The starting design was a 73-residue minibinder against a reverse transcriptase RNase H-like domain-containing protein from Phytophthora.

Target sequence: LAYPDYGLPFKLTTDASKTGLGAVLSQDQGKGDQPIAYASKVNNPTVAKYSISELECLAVVWAVRLFRPHLYGRKFTIVTDHVALKWLMTTKEPAGRLHRWALTLQEFDFEVVYRPGRENQVADALSR

Starting binder sequence: NLLKEFLELMKEIIEAVEEAPPEVRKNFTKEELYALLMEGLDTLKNGDKKDVEDFFEIMREPLRYLRRHRKNQ

A model of the two together, with the target as the first chain:
Amino acid sequence: LAYPDYGLPFKLTTDASKTGLGAVLSQDQGKGDQPIAYASKVNNPTVAKYSISELECLAVVWAVRLFRPHLYGRKFTIVTDHVALKWLMTTKEPAGRLHRWALTLQEFDFEVVYRPGRENQVADALSR
Amino acid sequence: NLLKEFLELMKEIIEAVEEAPPEVRKNFTKEELYALLMEGLDTLKNGDKKDVEDFFEIMREPLRYLRRHRKNQ
């Protein structure tokens, strides 16, 4: 694991499953993307019943809040292998039920990028 | 029935992207539109009713956004 360099941008990769949430905080410090921290959380039975879209949103909200000391006040990138999540999180205008998840992140400055699932394997594993 | 609804919604999104201003269209690449199509087909095949309903709602958000930002409204 690398120590964080607060002069360089952070990347947050998330994934979710019915059983859990996963996240990798990383940063390219000159030699390609390097992990800073890993996180996982087991879903309780109520959360496990959420739809896949709800779980993916929850993973982002949970991970951003968990890594708030690294991310607040800085622009960062969220990486997902669910393109629908990118669309939901980057739409600046209202108004669906799932949009309410994105509102909880209003104080943060981020962009969302889509990456195929092969490139999200660590976050996917941590969500299981 | 749900497949037909999904494919019609996909068509609407693709058309809206093609008619969007360049600065809006940049956010909806061909790779991402293809990924959305495949994610939706997987959801219809493997998802439960709530998975499908929530996925459709997510698709409708960008469609509303794209239509509000068309130059020829």
């Amino acid at each position: 694991l690398a120590y964080p360099d607060y002069g360089l941008p952070f990347k947050l990769t998330t994934d979710a499953s019915k059983t859990g949430l996963g996240a990798v905080l990383s940063q390219d410090q000159g030699k390609g993307d390097q992990p800073i921290a890993y996180a996982s959380k087991v879903n309780n039975p109520t959360v496990a019943k959420y739809s896949i879209s709800e779980l993916e949103c929850l993973a982002v909200v949970w991970a951003v809040r968990l890594f708030r000391p690294h991310l607040y006040g800085r622009k960062f990138t969220i990486v997902t292998d669910h393109v629908a999540l990118k669309w939901l999180m980057t739409t600046k205008e209202p108004a669906g039920r799932l949009h309410r998840w994105a509102l909880t992140l209003q104080e943060f400055d981020f962009e969302v990028v889509y990456r195929p699932g092969r490139e999200n394997q660590v976050a996917d594993a941590l969500s299981r | 029935n749900l497949l037909k609804e999904f494919l019609e919604l996909m068509k609407e999104i693709i058309e809206a992207v093609e008619e969007a201003p360049p600065e809006v269209r940049k956010n909806f690449t061909k790779e991402e539109l293809y990924a959305l199509l495949m994610e939706g087909l997987d959801t219809l095949k493997n998802g439960d009713k709530k998975d499908v309903e929530d996925f459709f709602e997510i698709m409708r958000e960008p469609l509303r956004y794209l239509r509000r930002h068309r130059k020829n409204q």

The binder's third helix lay against target H82, V83, A84, K86, W87 and Y114. Its fourth helix ran from target S51 past A84 and L98 to E93. All structures were computer models, and all binding effects were predicted from them rather than measured.

The first candidate combined E32F and E61F. Binder E32 had formed a salt bridge with target K86, and E61 a hydrogen bond to the target G96 backbone. The candidate was likely a poorer binder than the running best, then the starting design. It docked differently, with F32 against target P69 and Y72 and F61 against target P4 and H70. Losing both polar links may have unsettled the original pose.

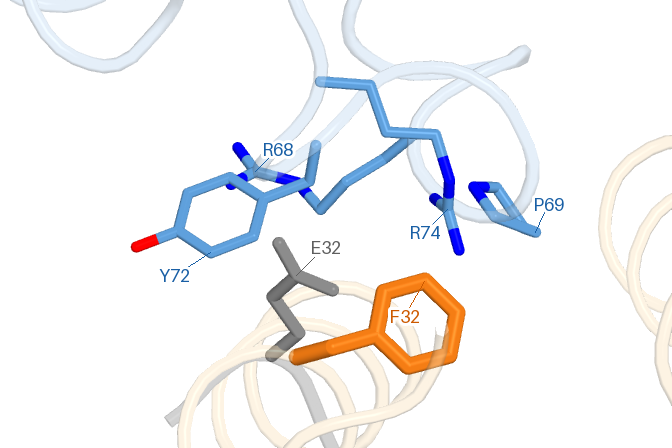
E32F near target R68, P69, Y72 and R74, with the old binder superimposed on the new pose, the old side chain gray, the new one orange and target residues blue. In every panel, a dashed line is a polar contact in that particular model; the text follows the consensus of the predictions, so the two can differ.

F28E changed a binder loop residue that rested on target W87. Against the running best, predicted binding was far weaker. No reliable pose emerged, perhaps because a carboxylate is a poor replacement for a ring beside tryptophan.

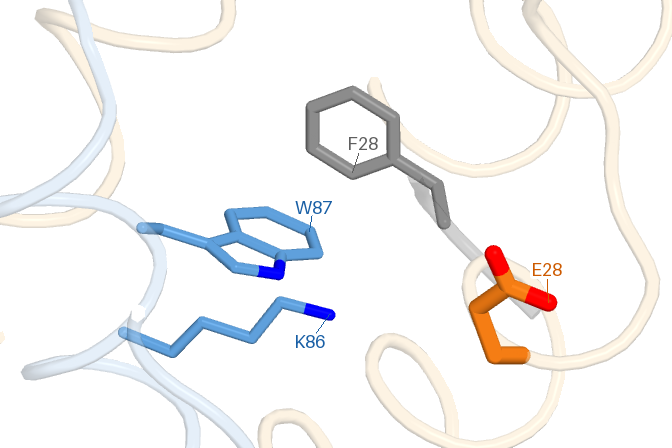
F28E overlaid on the earlier pose, with target K86 and W87.

E39L replaced a third-helix glutamate that hydrogen-bonded to target H82 and the V83 backbone. The model indicated a greatly weakened interface. The binder could not be placed with confidence, plausibly because leucine cannot accept those hydrogen bonds.

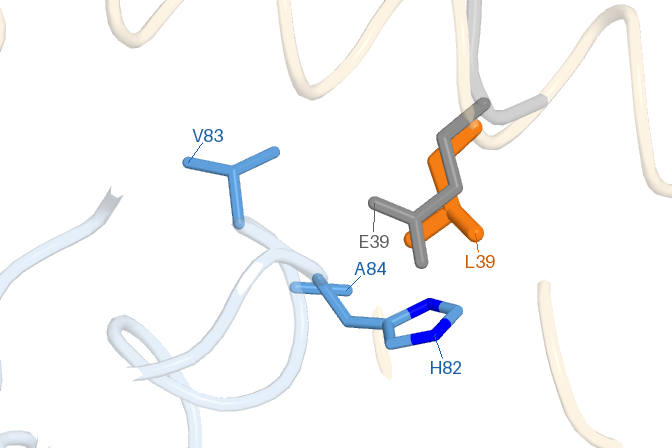
E39L overlaid on the earlier pose, with target H82, V83 and A84.

L36V shortened a third-helix side chain nestled among target V83, A84 and W87. The predicted call was better, and the mutation was kept. Valine retained those neighbors, while binder E32 gained a hydrogen bond to W87 and binder M59 reached the same ring. The smaller side chain may have let the helices settle closer around the tryptophan.

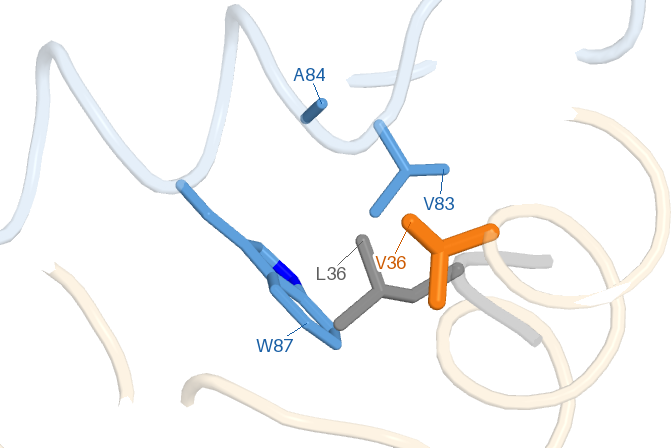
L36V with target V83, A84 and W87.

E57M removed a salt bridge between the binder's fourth helix and target R97. It produced no clear shift in predicted binding and was set aside. Methionine lay against target A95 and L98, so new nonpolar contact may have offset the lost charge pair.

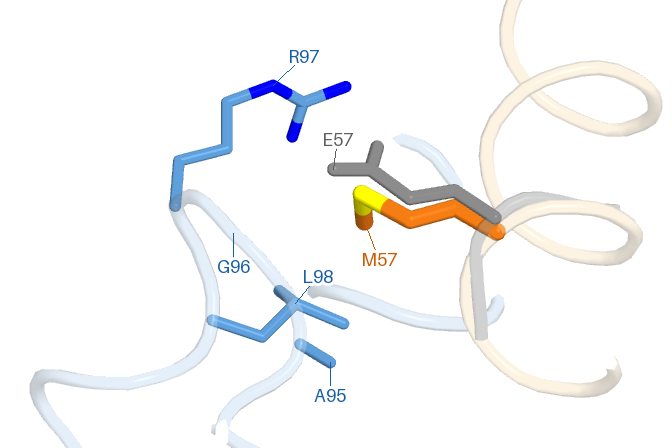
E57M with target A95, G96, R97 and L98.

D54R reversed the charge of a fourth-helix residue that hydrogen-bonded to target S51 and paired with target R97, despite lying near target E54. The candidate was likely a far poorer binder than the running best. Its placement was uncertain, and a long, positive side chain presumably fitted badly beside R97.

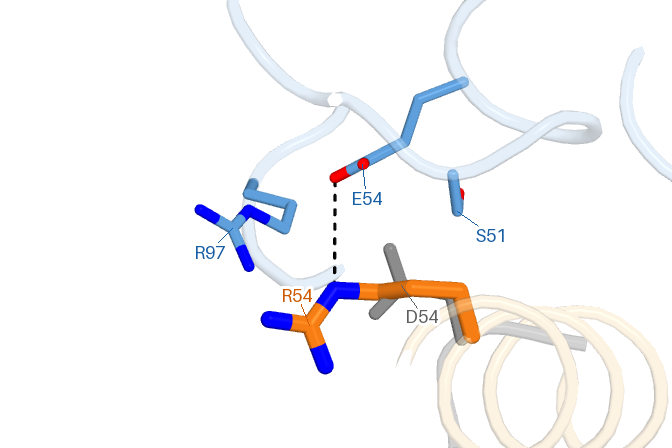
D54R with target S51, E54 and R97.

The next candidate paired L33Q, at a third-helix residue touching target W87, with E57M, at the partner of target R97. Predicted binding was stronger than for the running best, and both mutations were carried forward. Binder Q33 stayed against W87, while M57 and E61 met target A95. Since E57M alone had been neutral, the gain probably involved glutamine, alone or in combination, although the contacts did not show how.

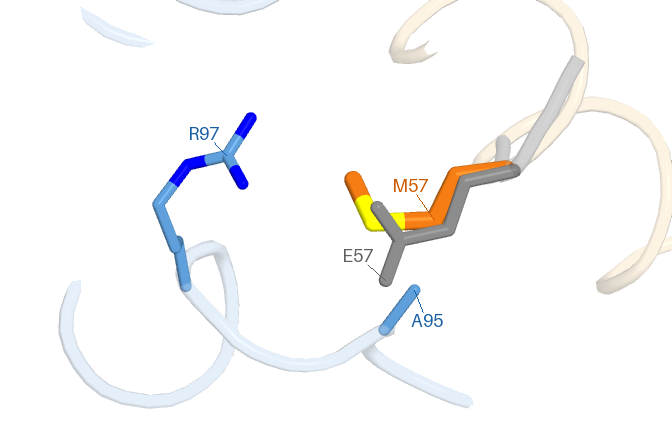
E57M with target A95 and R97.

E32D shortened the binder glutamate that touched target V83, paired with K86 and hydrogen-bonded to W87. According to the model, it greatly weakened the interface. Aspartate kept both polar links but no longer lay along K86, and the backbone hydrogen bond from binder N27 to K86 disappeared. Reach therefore seemed to matter as well as charge.

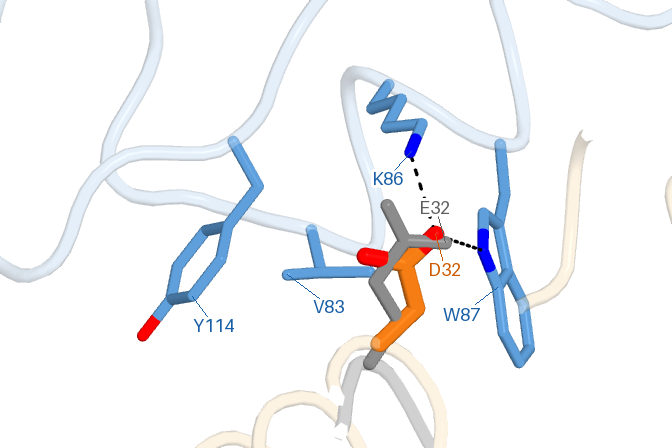
E32D with target V83, K86, W87 and Y114.

A35V enlarged a third-helix residue next to target Y114. The prediction was no real difference, and alanine was retained. Valine added contact with target V83, but binder E39 lost its hydrogen bond to target H82, and the effects may have cancelled.

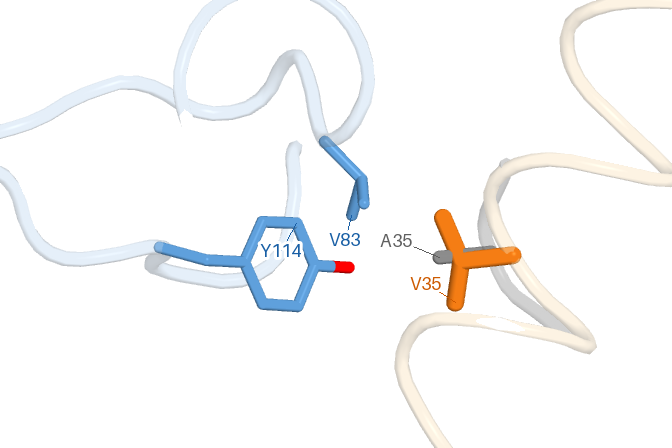
A35V with target V83 and Y114.

E31R and K50G were introduced together. Binder E31 had only grazed target Y114 and P116, whereas K50 touched target S51 and paired with target E54. The result was a steep decline in predicted binding. R31 found no steady partner, and G50 merely brushed S51. The lost salt bridge or glycine's tendency to loosen a helix could have contributed, but neither mutation was tested alone.

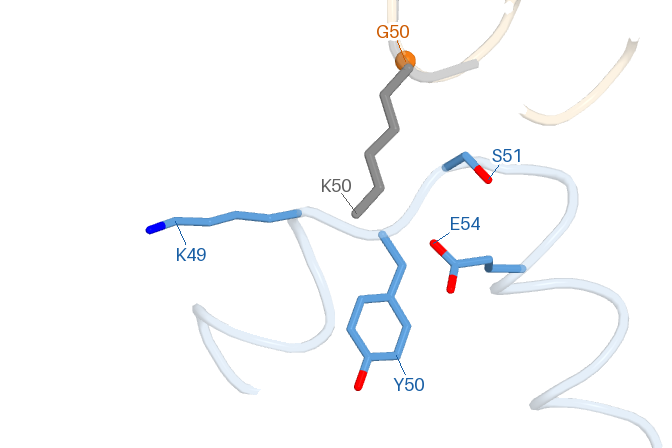
K50G with target K49, Y50, S51 and E54.

D51L with D54S removed two acids from the fourth helix. Binder D51 had engaged target K18 and the I52 backbone, and D54 had engaged target S51 and R97. This candidate was likely a much poorer binder than the running best. No dependable pose was found, consistent with the pair anchoring this end of the helix.

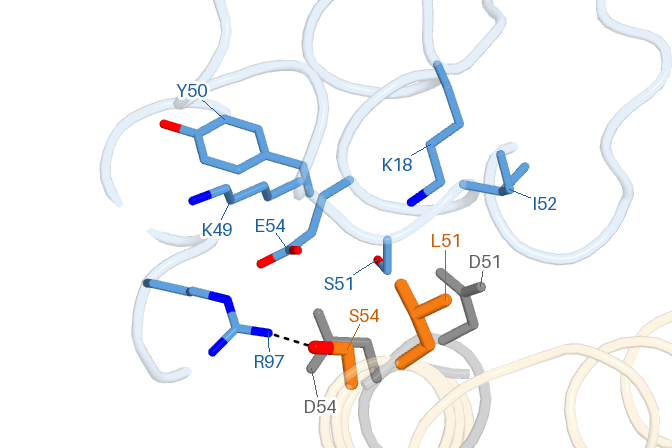
D54S and D51L with target K18, K49, Y50, S51, I52, E54 and R97.

E31L with D54N again changed the binder residue skimming target Y114 and P116, along with the aspartate linked to target S51 and R97. Relative to the running best, predicted binding was far weaker. L31 made no lasting contact. N54 kept the S51 hydrogen bond but could not form the R97 salt bridge, and binder K50 lost its pairing with target E54. Charge at position 54 may have mattered, though E31L could have contributed.

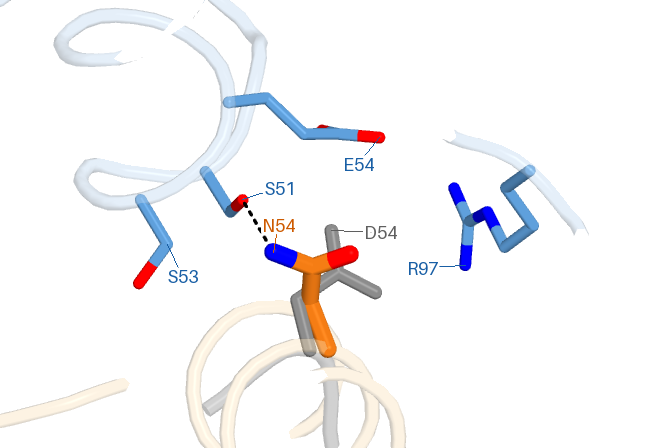
D54N with target S51, S53, E54 and R97.

F28M with V36D altered two binder residues bordering target W87, of which V36 also met V83 and A84. The model pointed to a severely weakened interface and gave no trustworthy pose. Burying aspartate in this nonpolar patch was probably costly, but its effect could not be separated from the loss of the phenyl ring.

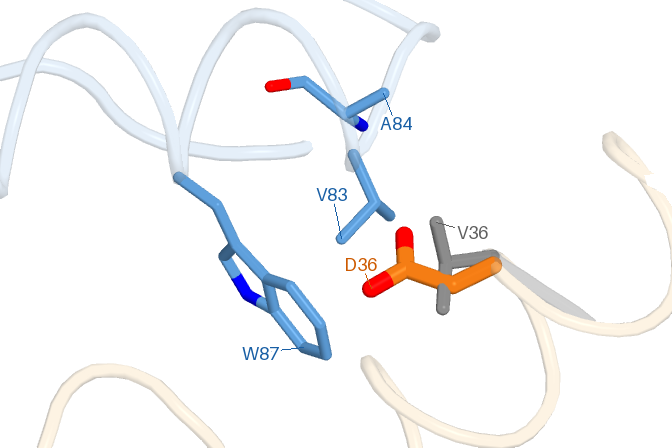
V36D overlaid on the earlier pose, with target V83, A84 and W87.

I13W with F28W enlarged first-helix and loop residues that both touched target W87. The predicted call was far worse. Both tryptophans reached W87, and W28 also met target K86, but binder E32 lost its hydrogen bond to W87 and its contact with target V83. The added bulk may have crowded the site.

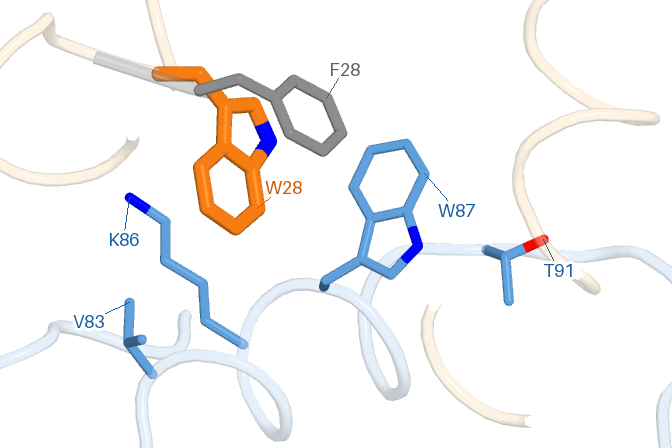
F28W with target V83, K86, W87 and T91.

V36T was combined with E61H. Binder V36 had sat among target V83, A84 and W87, and E61 against target L88, A95 and the like-charged E93. The pair brought a large drop in predicted binding. H61 hydrogen-bonded to the target backbone at E93 and P94, but T36 lost contact with A84, and binder E39 lost its hydrogen bond to that residue's backbone. A hydroxyl in the nonpolar patch was one possible cause.

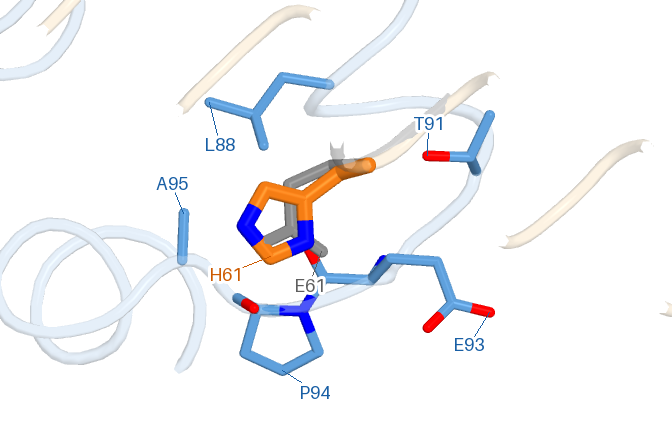
E61H with target L88, T91, E93, P94 and A95.

P62V replaced a fourth-helix proline adjoining target W87. The candidate was likely a better binder than the running best and took its place. Valine still touched W87, and binder A35 gained contact with target V83, although other contacts, including binder E39's hydrogen bond to target H82, were lost. The contacts did not explain the gain, but restoring the backbone NH that proline lacks may have steadied the helix.

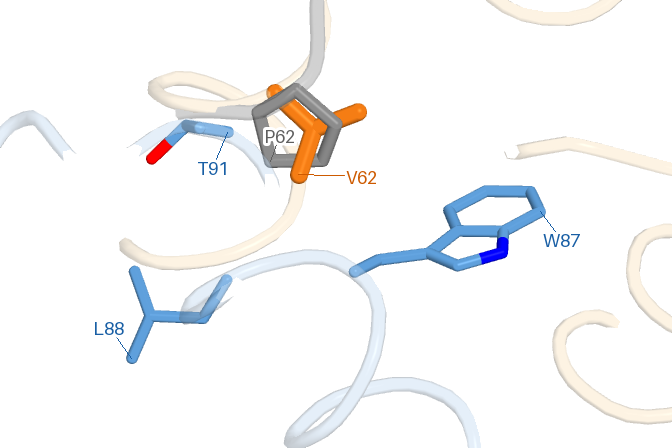
P62V with target W87, L88 and T91.

E32S with A35L changed the binder glutamate linked to target K86 and W87 and the alanine beside target V83 and Y114. Compared with the running best, predicted binding was much weaker. L35 kept alanine's neighbors and S32 still hydrogen-bonded to W87, but the K86 salt bridge vanished, as did that between binder D51 and target K18. As with E32D, a short side chain may have gripped K86 inadequately, although leucine's bulk could also have interfered.

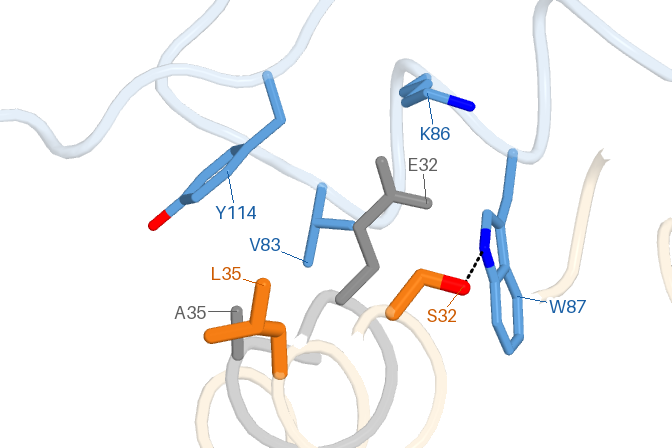
E32S and A35L with target V83, K86, W87 and Y114.

The best design overall carried L33Q, L36V, E57M and P62V. Its interface was modelled with confidence, and it was predicted to bind far better than the starting design.

Final binder sequence: NLLKEFLELMKEIIEAVEEAPPEVRKNFTKEEQYAVLMEGLDTLKNGDKKDVEDFFMIMREVLRYLRRHRKNQ

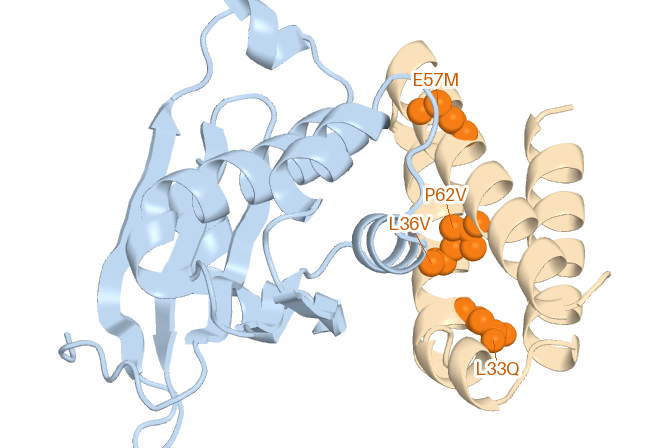
The final complex, with the target pale blue, the binder pale orange and side chains that differ from the start shown as orange spheres.

The predictions favored a binder that enclosed target W87 and the neighboring V83 and A84 with moderately sized side chains: phenylalanine at binder position 28, valine at 36 and 62, and isoleucine at 13, with glutamine accommodated at 33. Around this patch, they favored a full-length glutamate at 32 for target K86 and W87, and another at 39 for the target backbone at V83 and A84. They also favored keeping aspartates at 51 and 54, facing target K18 and S51, and lysine at 50, although 50 and 51 were changed only in paired mutations. Position 35 tolerated alanine or valine, and 57 glutamate or methionine. The changes to avoid, on these predictions, were acid at 28, a shorter side chain at 32, leucine at 39 and positive charge at 54. On the weaker evidence of paired mutations, polar residues at 36 and extra bulk around W87 were also disfavored.